# Fitting a minibinder to chorismate mutase

How does one small protein meet several kinds of chemistry at once? This site on chorismate mutase from an Acidobacteriota bacterium combines an arginine-rich helix, a cluster of acidic side chains, and a loop offering both nonpolar surface and backbone groups.

Target sequence: MKLEEWRNEIDSIDAEITRLVNHRAMIARQIGVLKAKAGLPTVDAEREEAVMKNVCSQNTGALKDEAVVRIFRRIIHESRQMQIESNRQMFKNGAEVGR

Starting binder sequence: SKELLEKFKKKLEKDVEYVIKDYKEEAEEEEAEGEELEELKEEALDLVYDLNDKYVAKYKKMDPEKSDKFKAFAESMLKKAEEILQ

The predicted pose of the binder on its target:
Amino acid sequence: MKLEEWRNEIDSIDAEITRLVNHRAMIARQIGVLKAKAGLPTVDAEREEAVMKNVCSQNTGALKDEAVVRIFRRIIHESRQMQIESNRQMFKNGAEVGR
Amino acid sequence: SKELLEKFKKKLEKDVEYVIKDYKEEAEEEEAEGEELEELKEEALDLVYDLNDKYVAKYKKMDPEKSDKFKAFAESMLKKAEEILQ
């Protein structure tokens, strides 16, 4: 298989990863809205540990578990930043989530 | 109850420790300094304040009699976090 054919395959995979990461971020935002309505904190260490355990359990082994964890930490961090930015944009009348 | 108080203390402590750990890992990974580091500190402190506010409010609804005792614990966790994050 030529180098160009491998690069085309990577490009296709990258498109799907991009779509899935954005979809995940949109769902995380909806979860954040529900948490705010329920008076739940933004951070939940037990849930984040469960996410990491689950992604490691799905790991087929091309990457080490530690690398998969680092990737998902970045995804979660960026999703949280998107939530913070969105909340600041909306209102100034003291919404708990928008602090 | 006594069991509820210890459960809330453990949960808050774990969540606060997670925020601090995440801040340290992010600051180290990005080699953050100056203004960038201050932004990371402020974000971490905001998350700790959110944790405290939410857990204190939830505990007060579930066990009003021991609410002051849990609030005192939450304030001690906040002070520890502020010292670490300065």

All structures and binding effects here are computed by a model rather than measured. Each round makes substitutions in the template, the best binder so far.

## Round 1: p.Glu43Tyr and p.Asp50Glu

Binder Glu43 hydrogen-bonds to target Gln81, and binder Asp50 to the side chain and backbone of target Thr42. What do a ring and a longer acid change?

Prediction: The rank is about the same, and the template stays. Tyr43 rests against target Ile84, while Glu50 preserves the hydrogen bonds, suggesting that either acid can serve the loop.

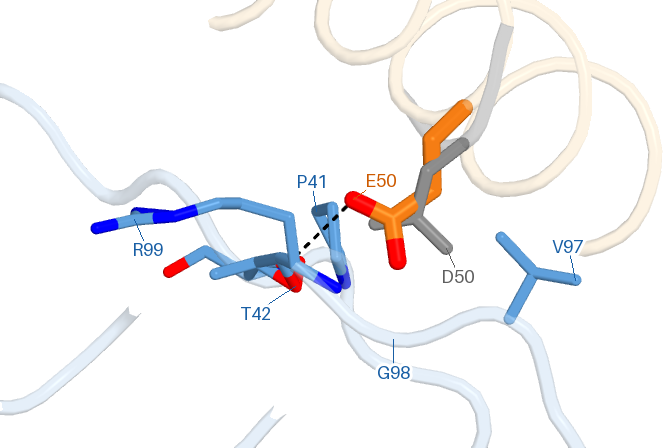
Here p.Asp50Glu lies near target Pro41 and Thr42, with the old side chain gray, the new orange and target residues blue. Throughout, dashed lines are the polar contacts of just the one model drawn; some don't hold up in repeat predictions, and the text doesn't count them.

## Round 2: p.Asp15Asn, p.Asp46Glu and p.Lys58Arg

Binder Asp15 hydrogen-bonds to the backbone of target Ala45, close to target Asp44. Binder Asp46 has no stable partner, and Lys58 grazes target Leu40. Do such conservative substitutions matter?

Prediction: Predicted affinity increases, and this becomes the template. Asn15 keeps the backbone bond without confronting a like charge, Glu46 reaches target Arg88, and Arg58 only skims the loop. Reduced repulsion and the new salt bridge may both contribute.

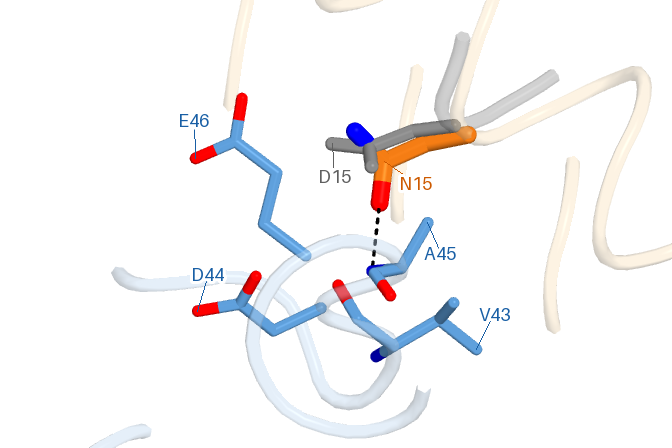
The p.Asp15Asn site beside target Asp44 and Ala45.

## Round 3: p.Glu25Leu, p.Leu47Met and p.Leu51Asp

Binder Glu25 forms a salt bridge with target Arg73. Binder Leu47 lies against target Thr42, Val43 and Arg80, and binder Leu51 against target Pro41. What follows from moving an acid to the loop?

Prediction: The variant ranks far worse. Leu25 and Met47 retain their partners. Asp51 bonds to the backbone of target Thr42 and Val43, but binder Asp50 loses its hydrogen bonds. The neighboring acids may compete, and burying a charge is costly.

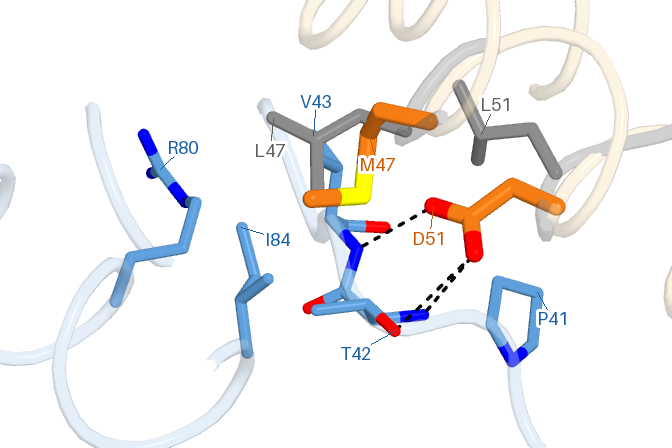
Substitutions p.Leu47Met and p.Leu51Asp near target Pro41, Thr42 and Val43.

## Round 4: p.Glu29Tyr, p.Lys54Pro and p.Arg58Pro

Binder Glu29 pairs with target Arg73. Binder Lys54 lies across target Gly39, Leu40 and Pro41, which binder Arg58 brushes. How do a tyrosine and two prolines fare?

Prediction: By the model, this variant is far less likely to bind. No reliable placement emerges. Proline probably disrupts the binder's second helix, though losing the acid could also matter.

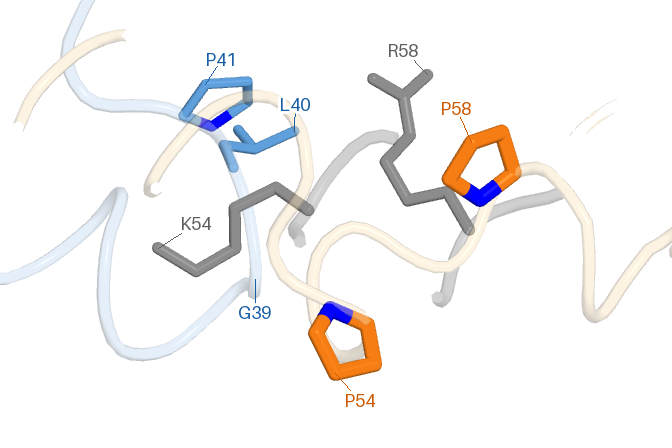
Substitutions p.Lys54Pro and p.Arg58Pro, overlaid on the template's pose, near target Gly39, Leu40 and Pro41.

## Round 5: p.Leu51Phe, p.Lys54Leu and p.Arg58Gln

Binder Leu51, Lys54 and, faintly, Arg58 all meet the loop around target Pro41. What happens when this face becomes more hydrophobic?

Prediction: Predicted affinity decreases sharply, and the model cannot settle on a complex. Phenylalanine may crowd the loop, or leucine may lack lysine's reach, but there are no contacts to check.

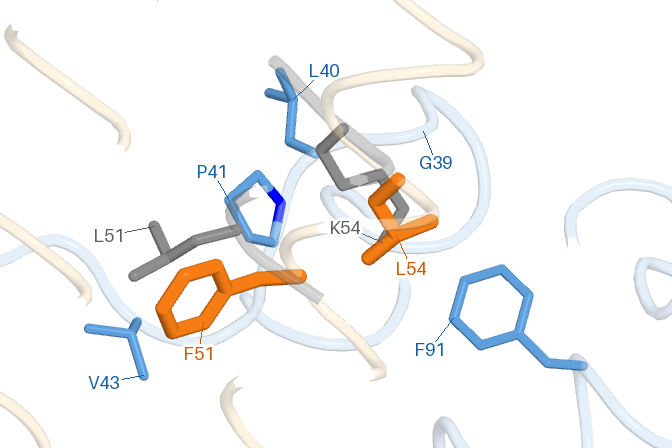
Substitutions p.Lys54Leu and p.Leu51Phe beside target Gly39, Leu40 and Pro41.

## Round 6: p.Glu26Asp, p.Glu29Arg and p.Lys54Leu

Binder Glu26 pairs with target Arg74 and touches target His77. Binder Glu29 pairs with target Arg73, while Lys54 covers the loop. What comes of shortening one charged residue, reversing another and neutralizing the third?

Prediction: It ranks far worse, with no trustworthy binding geometry. Arg29 would plausibly repel the target's arginines, and Leu54, shared with the previous round, is also suspect.

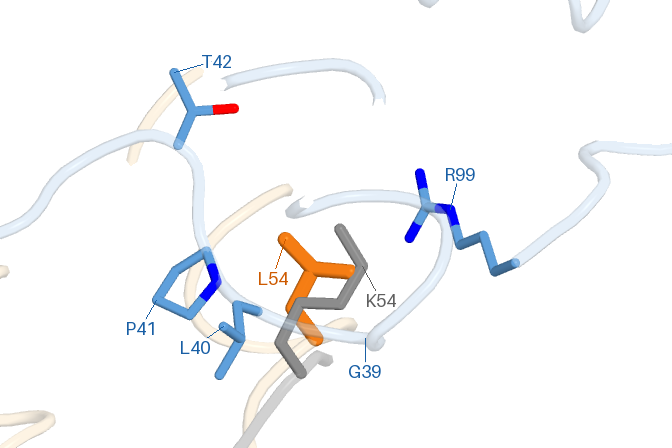
The p.Lys54Leu site near target Gly39, Leu40 and Pro41.

## Round 7: p.Glu25Leu and p.Glu26Asp

Binder Glu25 and Glu26 form salt bridges with target Arg73 and Arg74, respectively. How do these two substitutions behave without their earlier companions?

Prediction: The pair ranks better and is carried forward. Leu25 lies along target Arg73, while Asp26 pairs with both arginines and hydrogen-bonds to target His77. Arginine has a nonpolar stem and a charged tip, and this arrangement may satisfy both. The earlier setbacks therefore probably arose from the accompanying substitutions.

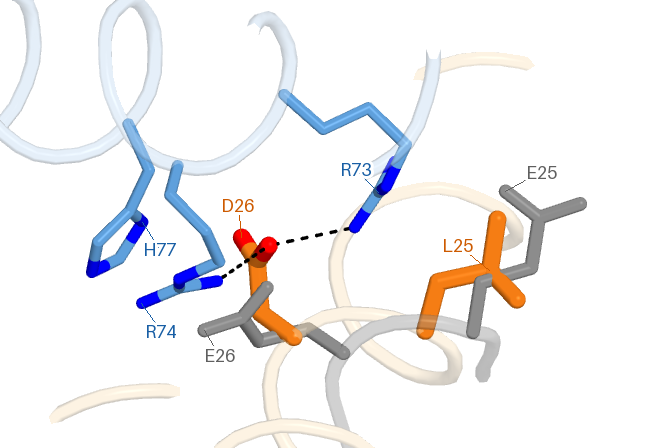
Substitutions p.Glu26Asp and p.Glu25Leu beside target Arg73, Arg74 and His77.

## Round 8: p.Glu30Trp and p.Glu39Tyr

Binder Glu30 pairs with target Arg74 and hydrogen-bonds to target His77, and binder Glu39 pairs with target Arg88. Can aromatic rings take their places?

Prediction: Predicted affinity decreases. Trp30 retains only packing against target Arg74, and Tyr39 finds no lasting partner. The rings apparently do not repay the lost polar contacts.

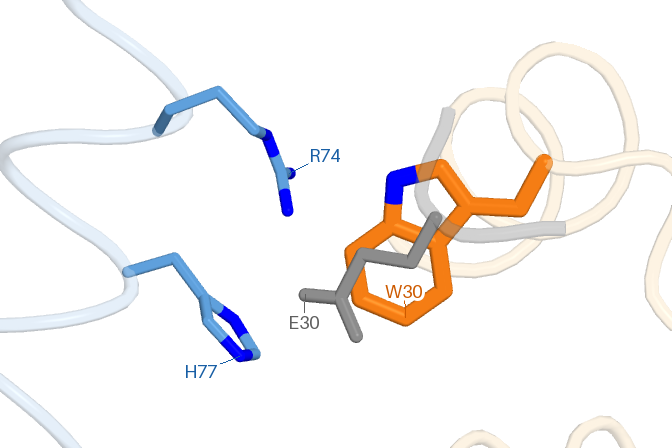
The p.Glu30Trp site with target Arg74 and His77.

## Round 9: p.Tyr18Lys and p.Glu29Asn

Binder Tyr18 covers target Val43, Ala45 and Glu48, while binder Glu29 now bridges target Arg73 and Arg74. What do a base and an amide offer?

Prediction: The model finds this variant less likely to bind. Lys18 gains a salt bridge to target Glu48 but leaves target Val43, and Asn29 disengages. Binder Asp22 also loses target Arg80. These losses seem to outweigh the gain.

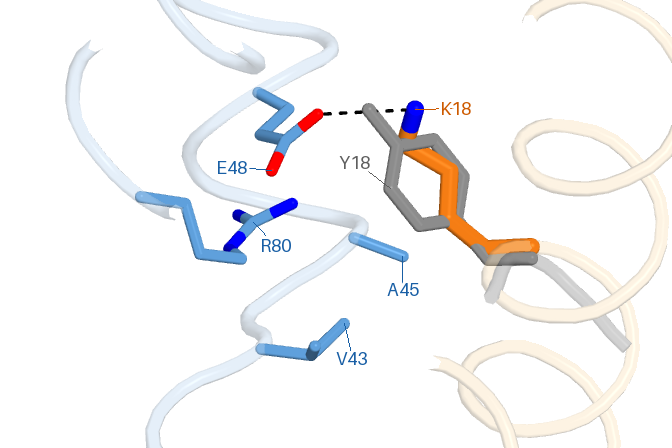
The p.Tyr18Lys site with target Val43, Ala45 and Glu48.

## Round 10: p.Lys14Asn, p.Glu29Leu and p.Leu51Met

Binder Lys14 touches target Ala45 and pairs with target Glu49. Binder Glu29 holds the arginines, and Leu51 meets target Pro41. How does a version with fewer charges do?

Prediction: It ranks far worse, and its placement is uncertain. Removing salt bridges from separate parts of the site is a plausible cause, although methionine may contribute.

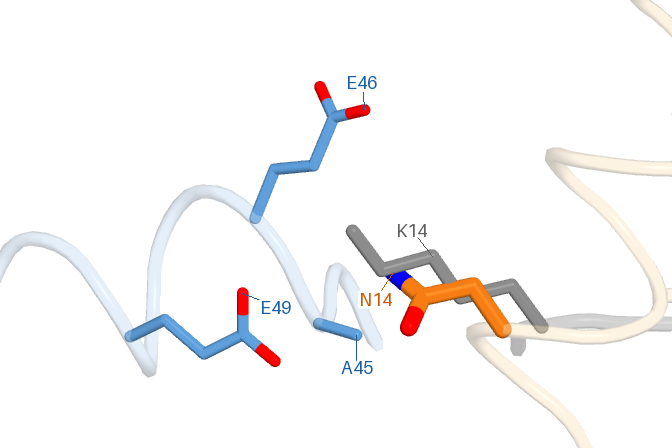
The p.Lys14Asn site near target Ala45, Glu46 and Glu49.

## Round 11: p.Asn15Gln and p.Leu40Ile

Binder Asn15 bonds to the backbone of target Ala45, and binder Leu40 just reaches target His77. Does side-chain shape matter here?

Prediction: Predicted affinity is essentially unchanged, so the template stands. Gln15 keeps the backbone bond and adds another to target Glu46, while Ile40 makes no consistent contact. Salt bridges lost at binder Lys14 and Asp26 may offset the gain.

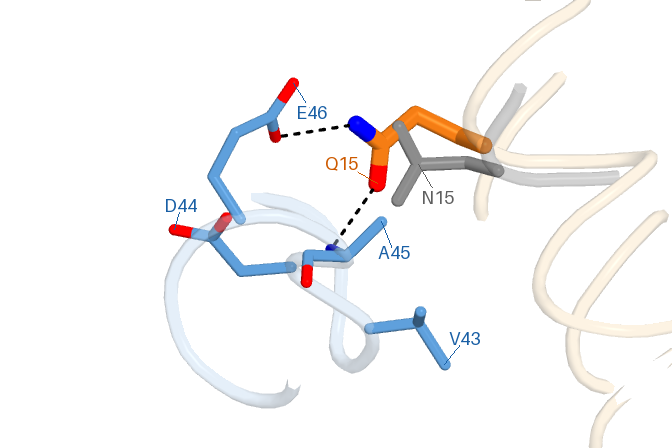
The p.Asn15Gln site beside target Ala45 and Glu46.

## Round 12: p.Asp26Glu and p.Asp50Pro

Binder Asp26 engages target Arg73, Arg74 and His77, and binder Asp50 bonds to target Thr42. What if one lengthens and the other becomes proline?

Prediction: A large decrease in predicted affinity follows, without a dependable pose. Proline cannot supply aspartate's hydrogen bonds and probably distorts the helix. Glu26 may also undo part of round 7's gain.

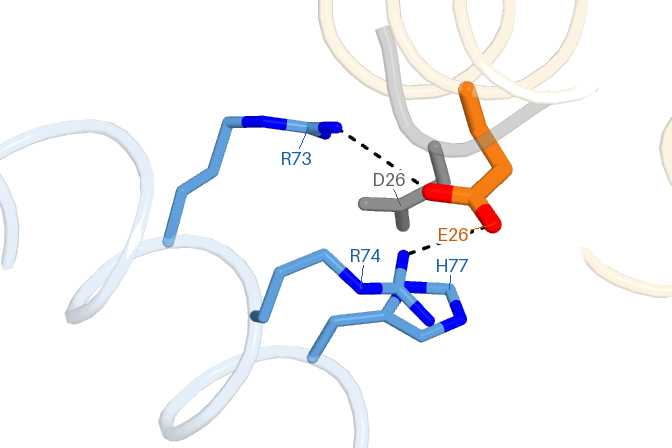
The p.Asp26Glu site with target Arg73, Arg74 and His77.

## Round 13: p.Glu30Lys and p.Leu51Met

Binder Glu30 contacts target Arg74 and His77, and binder Leu51 sits on target Pro41. What do a reversed charge and a more flexible chain bring?

Prediction: Binding is far less likely, by the model. Lys30 holds no partner, and Met51 only grazes the loop. Repulsion from the arginines and looser packing are both plausible causes.

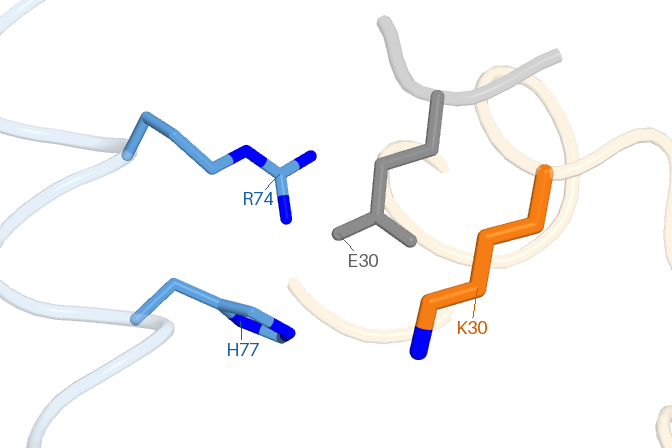
The p.Glu30Lys site near target Arg74 and His77.

## Round 14: p.Glu30Leu, p.Glu43Thr and p.Tyr49Arg

Binder Glu30 still pairs with target Arg74, binder Glu43 contacts target Gln81 and Ile84, and binder Tyr49 has no regular partner. What results from dropping two acids and adding a base?

Prediction: The variant ranks better and becomes the template. Leu30 rests on target Arg74, Thr43 makes only glancing contact, and Arg49 stays unengaged. Binder Tyr18 regains a hydrogen bond to target Glu48. The contacts do not clearly explain the gain, but position 30 evidently can do without an acid.

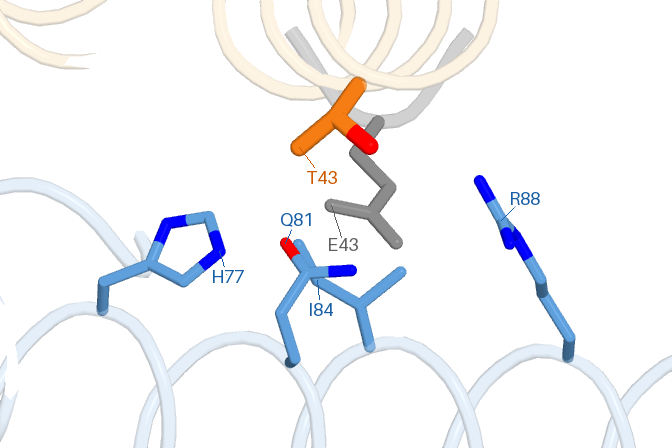
The p.Glu43Thr site near target Gln81, Ile84 and Arg88.

## Round 15: p.Lys14His and p.Asp22Met

Binder Lys14 forms salt bridges with target Glu46 and Glu49, as binder Asp22 does with target Arg73 and Arg80. How do largely neutral replacements compare?

Prediction: Predicted affinity increases, and both join the template. His14 hydrogen-bonds to target Glu49, Met22 lies against target Arg73, and binder Asp26 recovers its packing against target His77. Exposed salt bridges compete with water, so those surrendered may have been worth little.

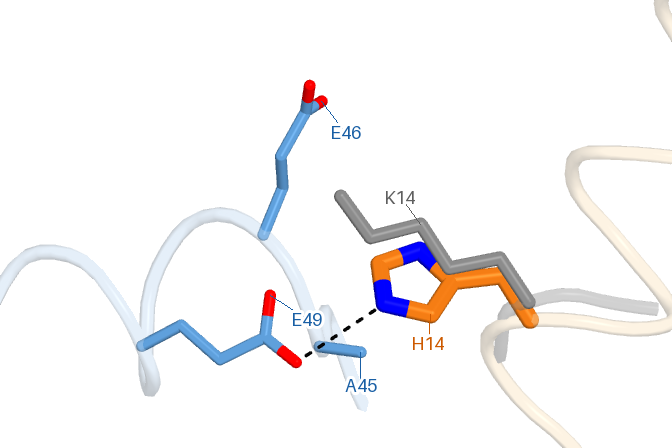
The p.Lys14His site beside target Glu46 and Glu49.

## Round 16: p.Leu47His and p.Leu51Val

Binder Leu47 nestles among target Thr42, Val43, Arg80 and Ile84, while binder Leu51 meets target Pro41. How do a polar ring and a shorter branch fit?

Prediction: This pair ranks worse. Val51 still reaches the proline, but His47 retains only target Val43. Lost packing between the target's loop and helix is a likely reason.

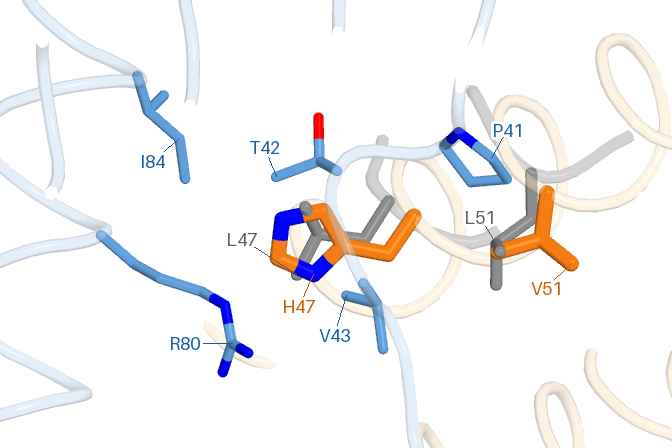
Substitutions p.Leu47His and p.Leu51Val among target Pro41, Val43, Arg80 and Ile84.

## Round 17: p.His14Phe, p.Thr43Tyr and p.Glu46Asn

Binder His14 bonds to target Glu49, Thr43 now touches target Ile84, and binder Glu46 pairs with target Arg88. What do larger rings and an amide achieve?

Prediction: Predicted affinity decreases steeply. Tyr43 spreads across target His77, Arg80, Gln81 and Ile84, but Phe14 trades the hydrogen bond for contact with target Ala45, and Asn46 loses the salt bridge. Added packing apparently cannot compensate.

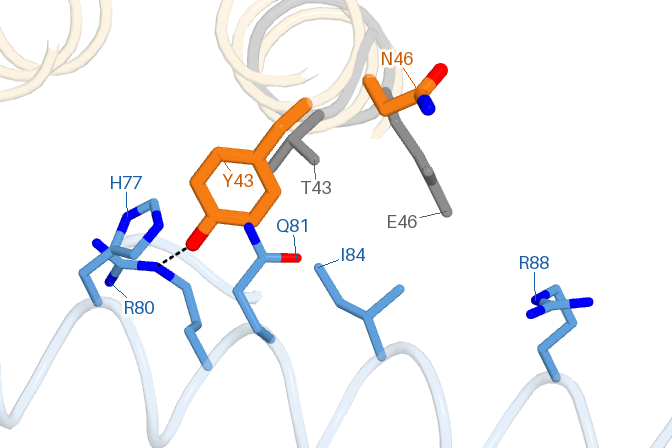
Substitutions p.Thr43Tyr and p.Glu46Asn near target Arg80, Ile84 and Arg88.

## Round 18: p.Glu42Lys, p.Glu46Leu and p.Lys54His

Binder Glu42 has no persistent contact, binder Glu46 pairs with target Arg88, and binder Lys54 lines the loop. What does rearranging these charges do?

Prediction: The variant is less likely to bind, by the model. His54 keeps the loop contacts and bonds to the backbone of target Leu40, but neither Lys42 nor Leu46 engages. The lost salt bridge is again a likely cause, though never tested alone.

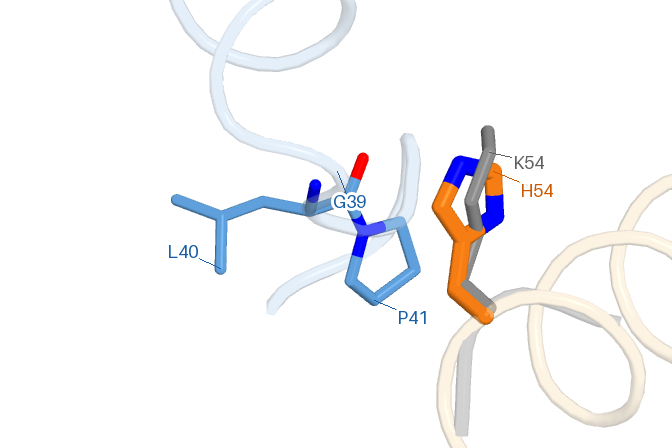
The p.Lys54His site beside target Gly39, Leu40 and Pro41.

## What does this target want from a binder?

The best design is the template from round 15, which ranks far better than the start and has a confidently predicted interface.

Final binder sequence: SKELLEKFKKKLEHNVEYVIKMYKLDAEELEAEGEELEELKETALELVRDLNDKYVARYKKMDPEKSDKFKAFAESMLKKAEEILQ

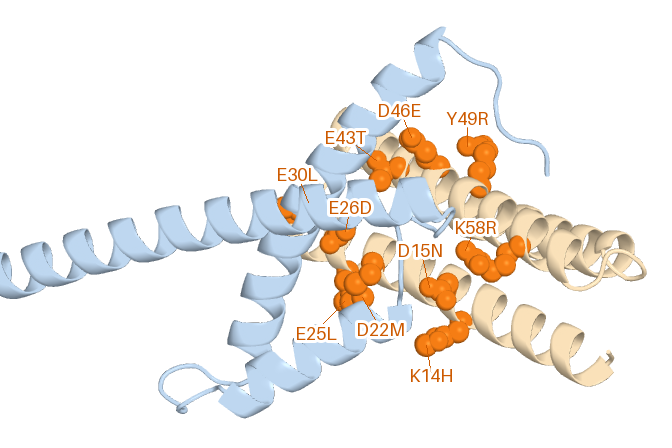
The final complex, with the target pale blue, the binder pale orange and side chains changed from the start as orange spheres.

Because substitutions come in groups, individual preferences remain inferences. On the binder's first helix, the predictions favor acids at 26 and 29 among nonpolar side chains at 22, 25 and 30, together meeting target Arg73, Arg74 and His77. Facing the acidic cluster, they favor histidine at 14, a neutral amide at 15 and tyrosine at 18.

On the second helix, they favor glutamates at 39 and 46 for target Arg88, leucines at 47 and 51 against the loop, an acid at 50 for target Thr42, and lysine retained at 54. They disfavor prolines in this helix, polar replacements for those leucines, removal of the acid at 29 or 46, and positive charges at 29 or 30, facing the target's arginines.